Biochemist: What is the target, and where does the binder sit?

Structural biologist: It is an HPF/RaiA family ribosome-associated protein from Bacteroidota. The site spans several strands, nearby loops and a helix, and faces the first and third helices of an 81-residue minibinder. All structures and effects here come from computation, not experiment.

Biochemist: The target sequence is: MKIQFNTDKTIIGDERHEDFFTSQIATELDRFQSHISRIEAHLSDENGKKKGIGDMRCLLEARIEGKQPIAVSFQANTMEQAVSGALEKLKASLNTIIGHMQNH

The binder, our first parent sequence, is: MKNLNFEDLSDEAYEVMEDLYYVAKMVFEDEGIEATDERLKEILKAALKEWKKEEKKPNFDPHEFLYDMQDEIRKEIKKRQ

Here is the predicted structure of the unmutated complex.
């Protein structure tokens, strides 16, 4: 399972943030890793201009072996909450999709 | 999707439409097509119409709807190439 992490140009990101979220994504999706070839993560700031607490959105797209991709998004106050919420939504969708594919 | 005016949507319906909104934006950008508000509204209105029809069925699954509708949106946008 390959993980690509992208940030909006308005978000200050560095290698440590990308490593942290990449590790979280890999850990939380571990039980699906045999079915997933690639995860793309897009983190953006919906306020466009950061002042105080911003609105963050994480979009996760999963490429599933032999199937079309699935994408979900989640909005939260922080980067961490946006990624975590999107992961929970993605896991719920993968349970449905993979359950149809091979009886889970 | 803050520009779309959907009345009396359940939390679940709103969440699915929001996901479809951002998927449509992503697909337009991937295909090099401008994701105007008019184009996004057109796609989401069609998706909401399908949601209202499908949610009445006894075997309705919002995750399956989201998955299938994303495929339909990708196909629709690619036709504009």
């Amino acid at each position: 399972m390959k993980i690509q992490f992208n940030t909006d140009k308005t978000i200050i990101g560095d290698e440590r943030h990308e490593d942290f979220f990449t590790s979280q994504i890999a850990t939380e999706l571990d039980r699906f890793q045999s079915h997933i070839s690639r995860i793309e993560a897009h983190l953006s700031d919906e306020n466009g201009k950061k002042k105080g607490i911003g609105d963050m959105r994480c979009l996760l797209e999963a490429r599933i072996e032999g199937k079309q991709p699935i994408a979900v998004s989640f909005q939260a106050n922080t980067m961490e909450q946006a990624v975590s919420g999107a992961l929970e939504k993605l896991k719920a969708s993968l349970n449905t999709i993979i359950g149809h594919m091979q009886n889970h | 999707m803050k520009n779309l005016n959907f009345e009396d949507l359940s939390d679940e319906a709103y969440e699915v439409m929001e996901d479809l909104y951002y998927v449509a934006k992503m697909v337009f950008e991937d295909e090099g097509i401008e994701a105007t508000d008019e184009r996004l509204k057109e796609i989401l209105k069609a998706a909401l119409k399908e949601w209202k029809k499908e949610e009445k069925k006894p075997n309705f699954d919002p995750h399956e709807f989201l998955y299938d509708m994303q495929d339909e949106i990708r196909k629709e946008i690619k036709k504009r190439q």

What does K2E+F6L+H63D do to it?

Structural biologist: Binder Lys2 and Phe6 are loop residues without steady target contacts, while His63, in helix 3, lies against target Ala92, Ser93 and Thr96, hydrogen bonding to Ser93. The candidate is predicted to destabilize the complex. Asp63 keeps none of these contacts, a likely cause, though the mutations are not separated.

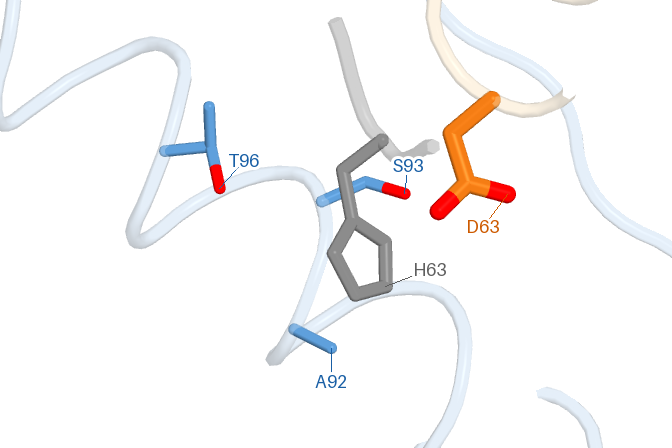
H63D beside target Ala92, Ser93 and Thr96, with the old side chain gray, the new orange and target residues blue. The close-ups each come from a single predicted structure, whose polar contacts are dashed; the text counts only contacts that most of the models share.

Biochemist: And N3H?

Structural biologist: Binder Asn3, in a loop, has no lasting target partner. Predicted stability is about unchanged, and histidine finds no partner either.

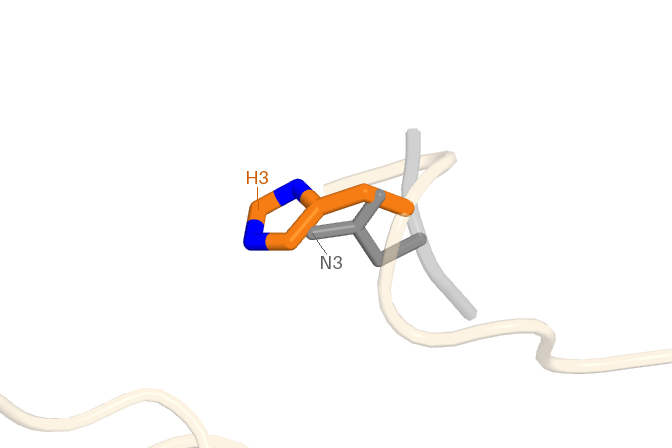
N3H, with no target residue near enough to draw.

Biochemist: What about M26L?

Structural biologist: Met26, in binder helix 1, rests on target Leu59 and Glu61. The mutation is predicted to be neutral. Leucine only grazes these and target His42, suggesting that close packing here matters little. The parent sequence stays.

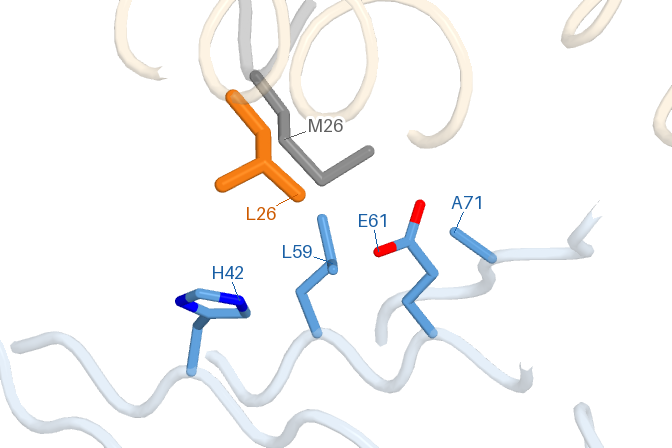
M26L with target His42, Leu59, Glu61 and Ala71.

Biochemist: How does E15L+D19Q fare?

Structural biologist: Both helix 1 acids form salt bridges with target Lys89; Asp19 also contacts target Val72 and hydrogen bonds to Ser93's strand-side counterpart, Ser73, through that residue's backbone and side chain. The pair is predicted to destabilize the complex greatly. No reliable binding arrangement emerges, perhaps because Asp19's network needs a short, charged side chain.

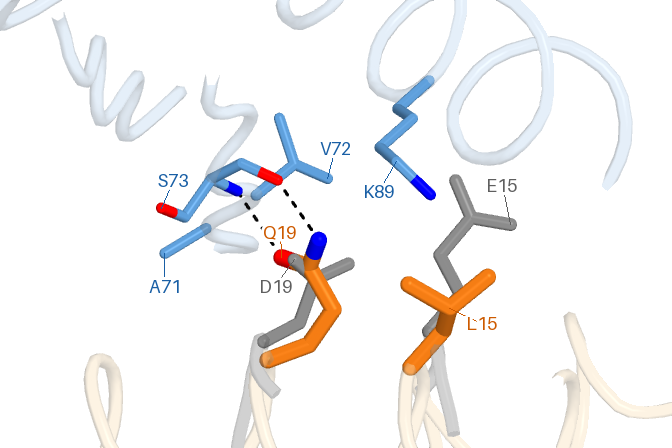
E15L+D19Q with target Ala71, Val72, Ser73 and Lys89.

Biochemist: And K2I+E15R+D68E?

Structural biologist: Binder Lys2 has no partner, Glu15 pairs with target Lys89, and Asp68, in helix 3, brushes target Gln68. The prediction is a destabilized complex. Positions 2 and 68 gain nothing, while Arg15 hardly reaches Lys89. Facing lysine with another positive charge is plausibly the cost.

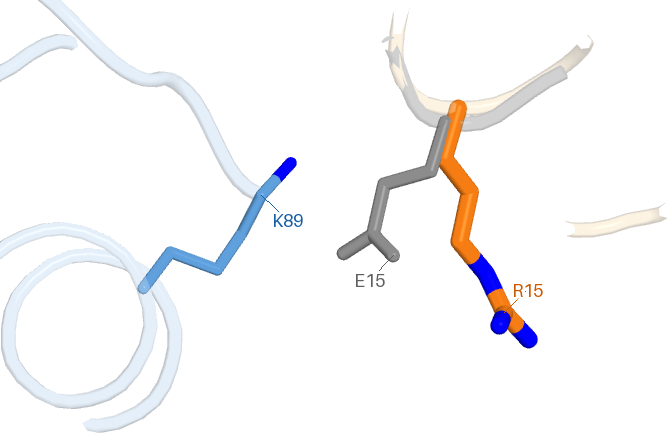
E15R with target Lys89.

Biochemist: What happens with D19R+Y67F+D71S?

Structural biologist: Binder Asp19 holds its network. In helix 3, Tyr67 hydrogen bonds to target Gln68 and nestles against it, Ile70 and Ile97; binder Asp71 also touches Gln68. Severe destabilization is predicted. The binder cannot be placed reliably, so contacts explain little, but Arg19 could repel target Lys89.

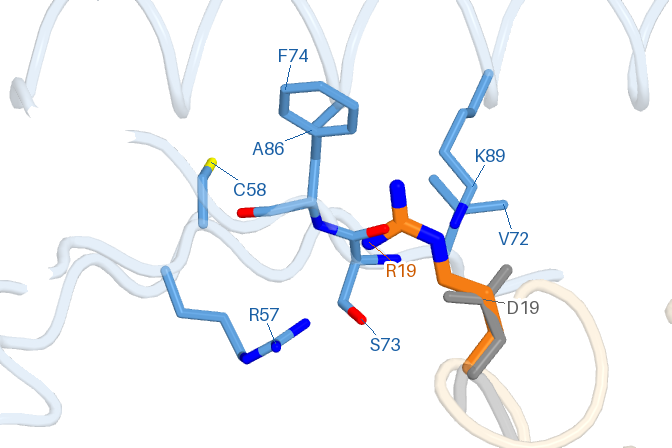
D19R overlaid on the parent's pose, with target residues including Val72, Ser73 and Lys89.

Biochemist: And D30R+M69I?

Structural biologist: Neither Asp30, in binder helix 1, nor Met69, in helix 3, steadily contacts the target. Together the mutations are predicted to stabilize the complex, giving a new parent sequence. Ile69 stays unengaged, but Arg30 bridges target Glu40 and Glu61, which probably outweighs repulsion from nearby target Arg63.

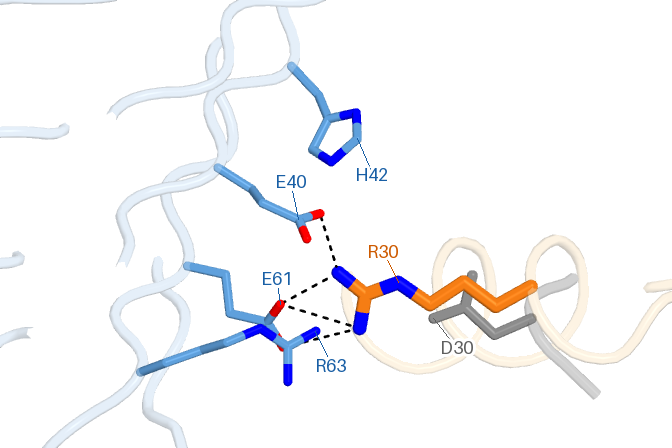
D30R with target Glu40, His42, Glu61 and Arg63.

Biochemist: What of E18Q+M26F+R30D?

Structural biologist: In binder helix 1, Glu18 pairs with target Arg57, Met26 touches target Leu59, and Arg30 holds the two glutamates. This is predicted to destabilize the complex. Gln18 loses its bridge, Phe26 covers target His42, Leu59 and Glu61, and Asp30 pairs with target Arg63 but sits near Glu61's like charge. That reversal seems the likeliest cost.

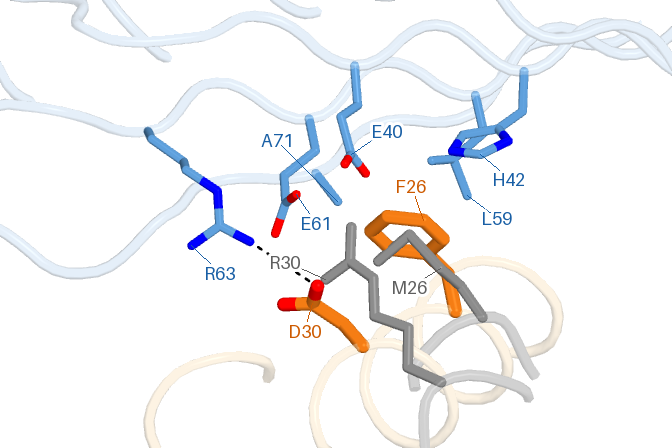
M26F+R30D with target residues including Glu40, Leu59, Glu61 and Arg63.

Biochemist: How about R30Q+H63V+R74Q?

Structural biologist: Binder Arg30 bridges the glutamates, His63 meets the target helix, and Arg74, in helix 3, pairs with target Glu61 and leans on Pro69. The complex is predicted to be strongly destabilized. Val63 retains contact with target Ser93 and Thr96, but the glutamines cannot form salt bridges, probably leaving the acidic patch unsatisfied.

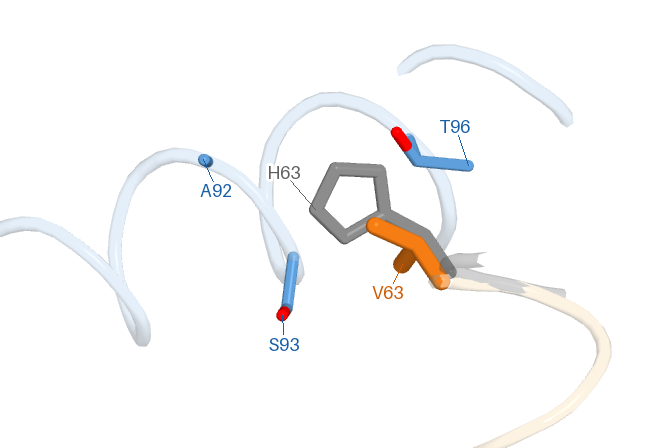
H63V with target Ala92, Ser93 and Thr96.

Biochemist: And E18N+Q70Y?

Structural biologist: Binder Glu18 pairs with target Arg57; Gln70, in helix 3, hydrogen bonds to target Ala71's backbone. Destabilization is predicted. Asn18 scarcely reaches Arg57, and Tyr70 hydrogen bonds to target Glu61 while binder Arg74 loses its bridge there. The bulky ring may displace a more useful interaction.

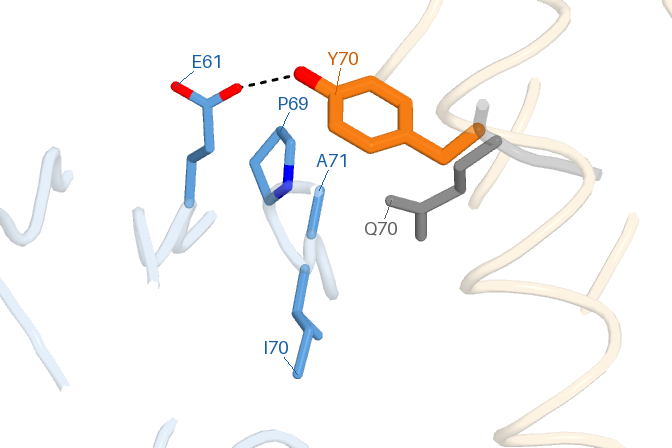
Q70Y with target Glu61, Pro69, Ile70 and Ala71.

Biochemist: What does E64I do?

Structural biologist: In this parent, Glu64 of helix 3 only skims target Thr96 and His100. The mutation is predicted to stabilize the complex and is carried forward. Isoleucine settles against both, suggesting that this helical surface prefers nonpolar packing to a carboxylate.

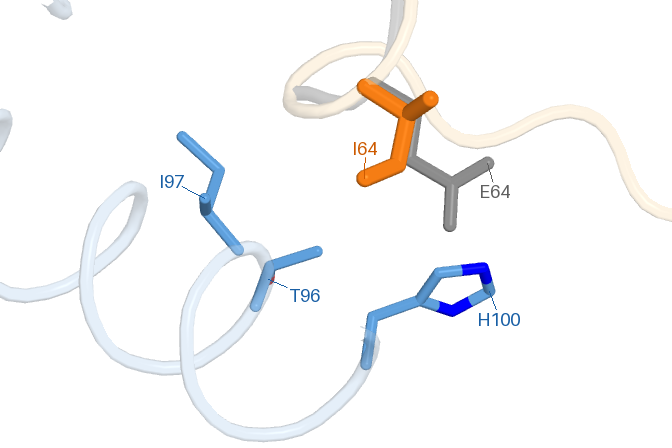
E64I with target Thr96, Ile97 and His100.

Biochemist: And E18Q+D68S+D71N?

Structural biologist: Binder Glu18 bridges target Arg57, while Asp68 brushes target Gln68 and Asp71 rests against it. Little change in stability is predicted, so the parent stands. Gln18 loses the bridge, Ser68 disengages, and Asn71 adds a hydrogen bond to target Pro69's backbone. Either the bridge is dispensable or the gain offsets it.

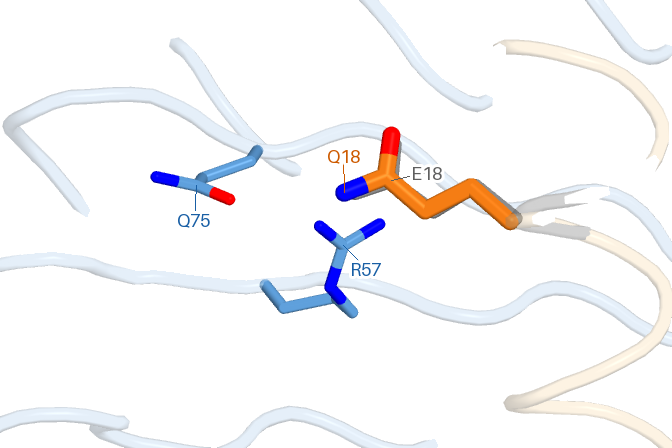
E18Q with target Arg57 and Gln75.

Biochemist: What about Y22F+H63L?

Structural biologist: Tyr22, in binder helix 1, hydrogen bonds to target Glu46 and lies along Arg57; binder His63 bonds to target Ser93. The candidate is predicted neither to stabilize nor to destabilize the complex, and is not kept. Both hydrogen bonds vanish but most packing survives, which may be what counts.

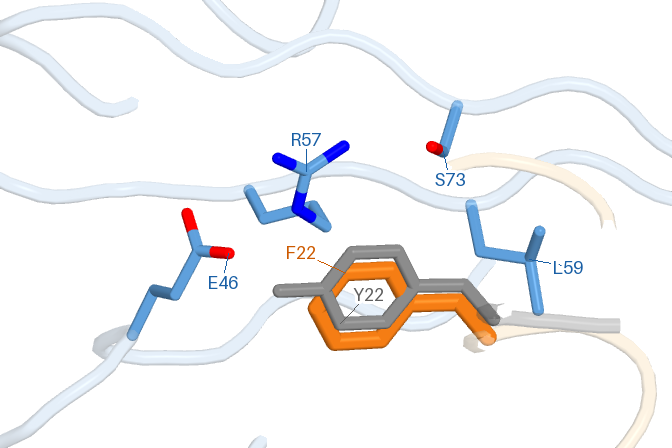
Y22F with target Glu46, Arg57, Leu59 and Ser73.

Biochemist: And K2Y?

Structural biologist: Binder Lys2 makes no persistent contact. Predicted stability holds level, and tyrosine likewise stays unengaged, so the parent is unchanged.

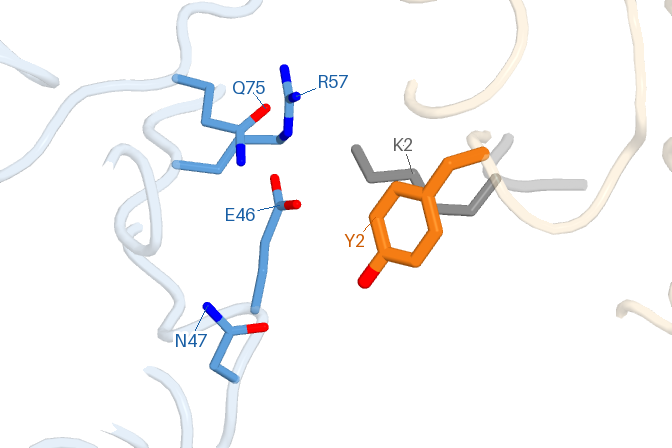
K2Y with target Glu46, Asn47, Arg57 and Gln75.

Biochemist: How does E15D+Y22Q+D71G fare?

Structural biologist: Binder Glu15 now only grazes target Lys89, Tyr22 meets target Glu46 and Arg57, and Asp71 touches target Gln68. The combination is predicted to stabilize the complex and becomes the parent sequence. Asp15 bridges Lys89, Gln22 keeps only Arg57, and Gly71 nearly lets go. The restored bridge may help, but no mutation can be credited alone.

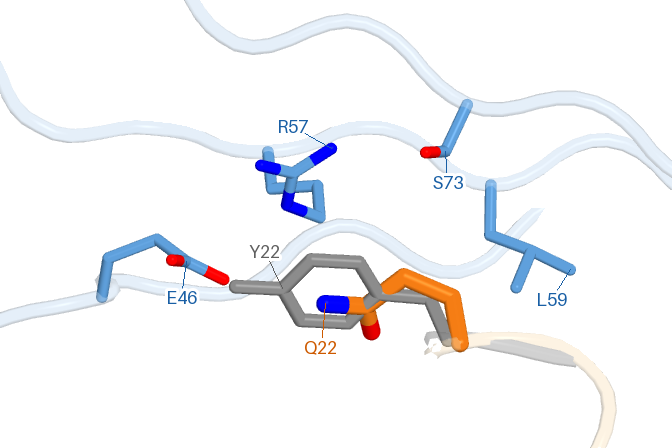
Y22Q with target Glu46, Arg57, Leu59 and Ser73.

Biochemist: And D15P?

Structural biologist: Binder Asp15 pairs with target Lys89. The predicted effect is neutral, and aspartate stays. Proline makes only glancing contact, so that bridge appears nonessential, and the contacts leave the preceding gain unexplained.

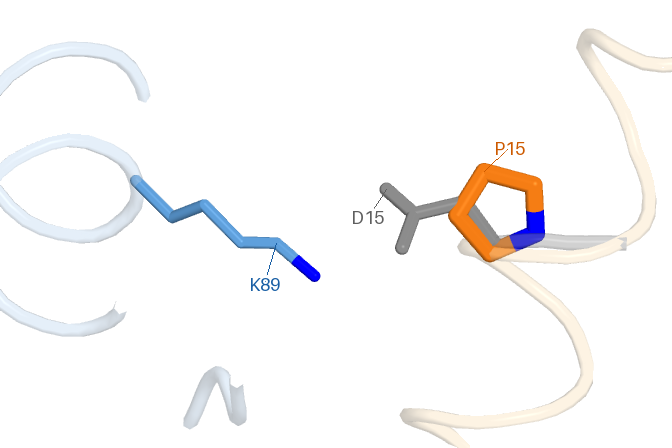
D15P with target Lys89.

Biochemist: What happens with D68N+Q70R+R74S?

Structural biologist: Binder Asp68 brushes target Gln68, Gln70 contacts target Ile70 and Ala71, and Arg74 engages target Glu61 and Pro69. These mutations are predicted to destabilize the complex sharply. Asn68 changes little, Ser74 loses contact, and Arg70 takes over both of Arg74's partners. Apparently the bridge's geometry matters as well as its charges.

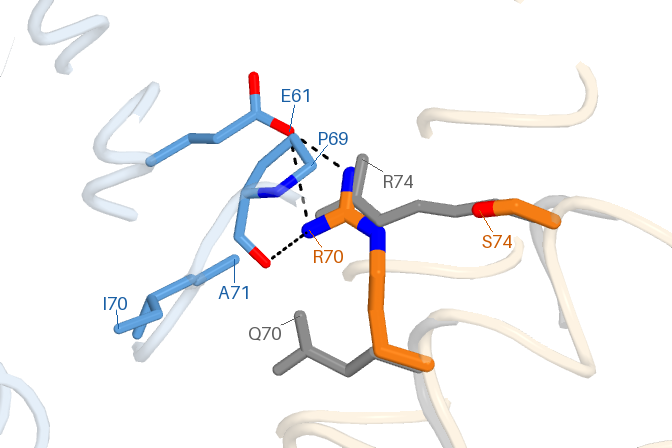
Q70R+R74S with target Glu61, Pro69, Ile70 and Ala71.

Biochemist: And L48V+Q70G?

Structural biologist: Leu48, in binder helix 2, has no steady target contact; Gln70 meets target Ile70 and Ala71. Stability is predicted to stay much the same, so neither mutation is kept. Neither new residue engages the target, suggesting that Gln70's contacts are expendable.

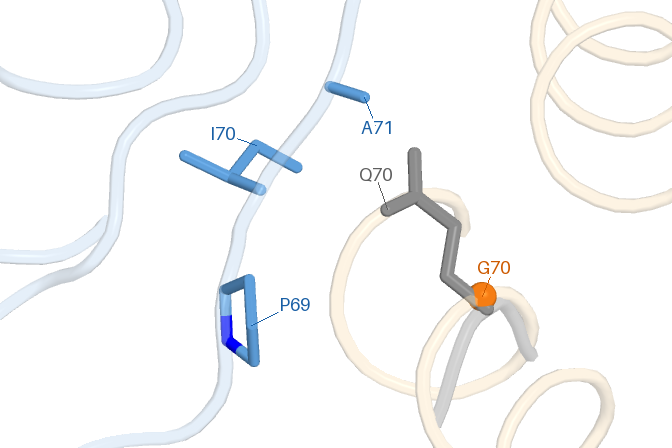
Q70G with target Pro69, Ile70 and Ala71.

Biochemist: Which design is best overall?

Structural biologist: The one carrying E15D+Y22Q+D30R+E64I+M69I+D71G, predicted to stabilize the complex greatly relative to the start, with a confidently modelled interface: MKNLNFEDLSDEAYDVMEDLYQVAKMVFEREGIEATDERLKEILKAALKEWKKEEKKPNFDPHIFLYDIQGEIRKEIKKRQ

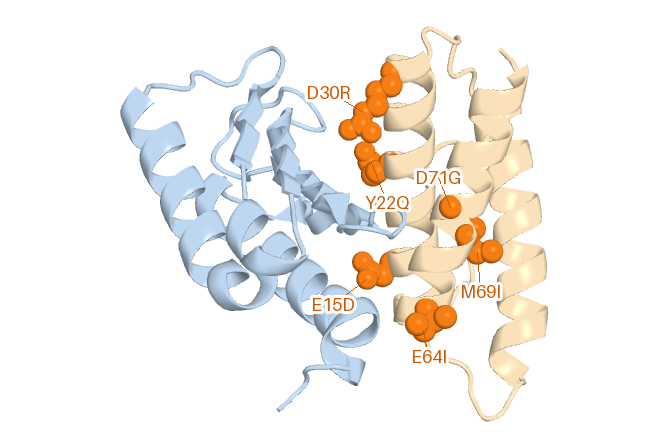
The final complex, target pale blue and binder pale orange, with side chains that differ from the start as orange spheres.

Biochemist: So what does this target want?

Structural biologist: The predictions favor binder arginines at 30 and 74, facing the target's Glu40 and Glu61 patch, and nonpolar isoleucine at 64 against target Thr96, the only gain traced to one mutation. They favor keeping binder Asp19 by target Ser73 and Lys89, Tyr67 against target Gln68, Ile70 and Ile97, and histidine or leucine at 63 for packing, though that evidence comes from combined mutations. Binder positions 2, 3 and 22 look tolerant. The things to avoid appear to be positive charge at binder 15 or 19, aspartate at 30 or 63, and bulk at 70 that competes with Arg74.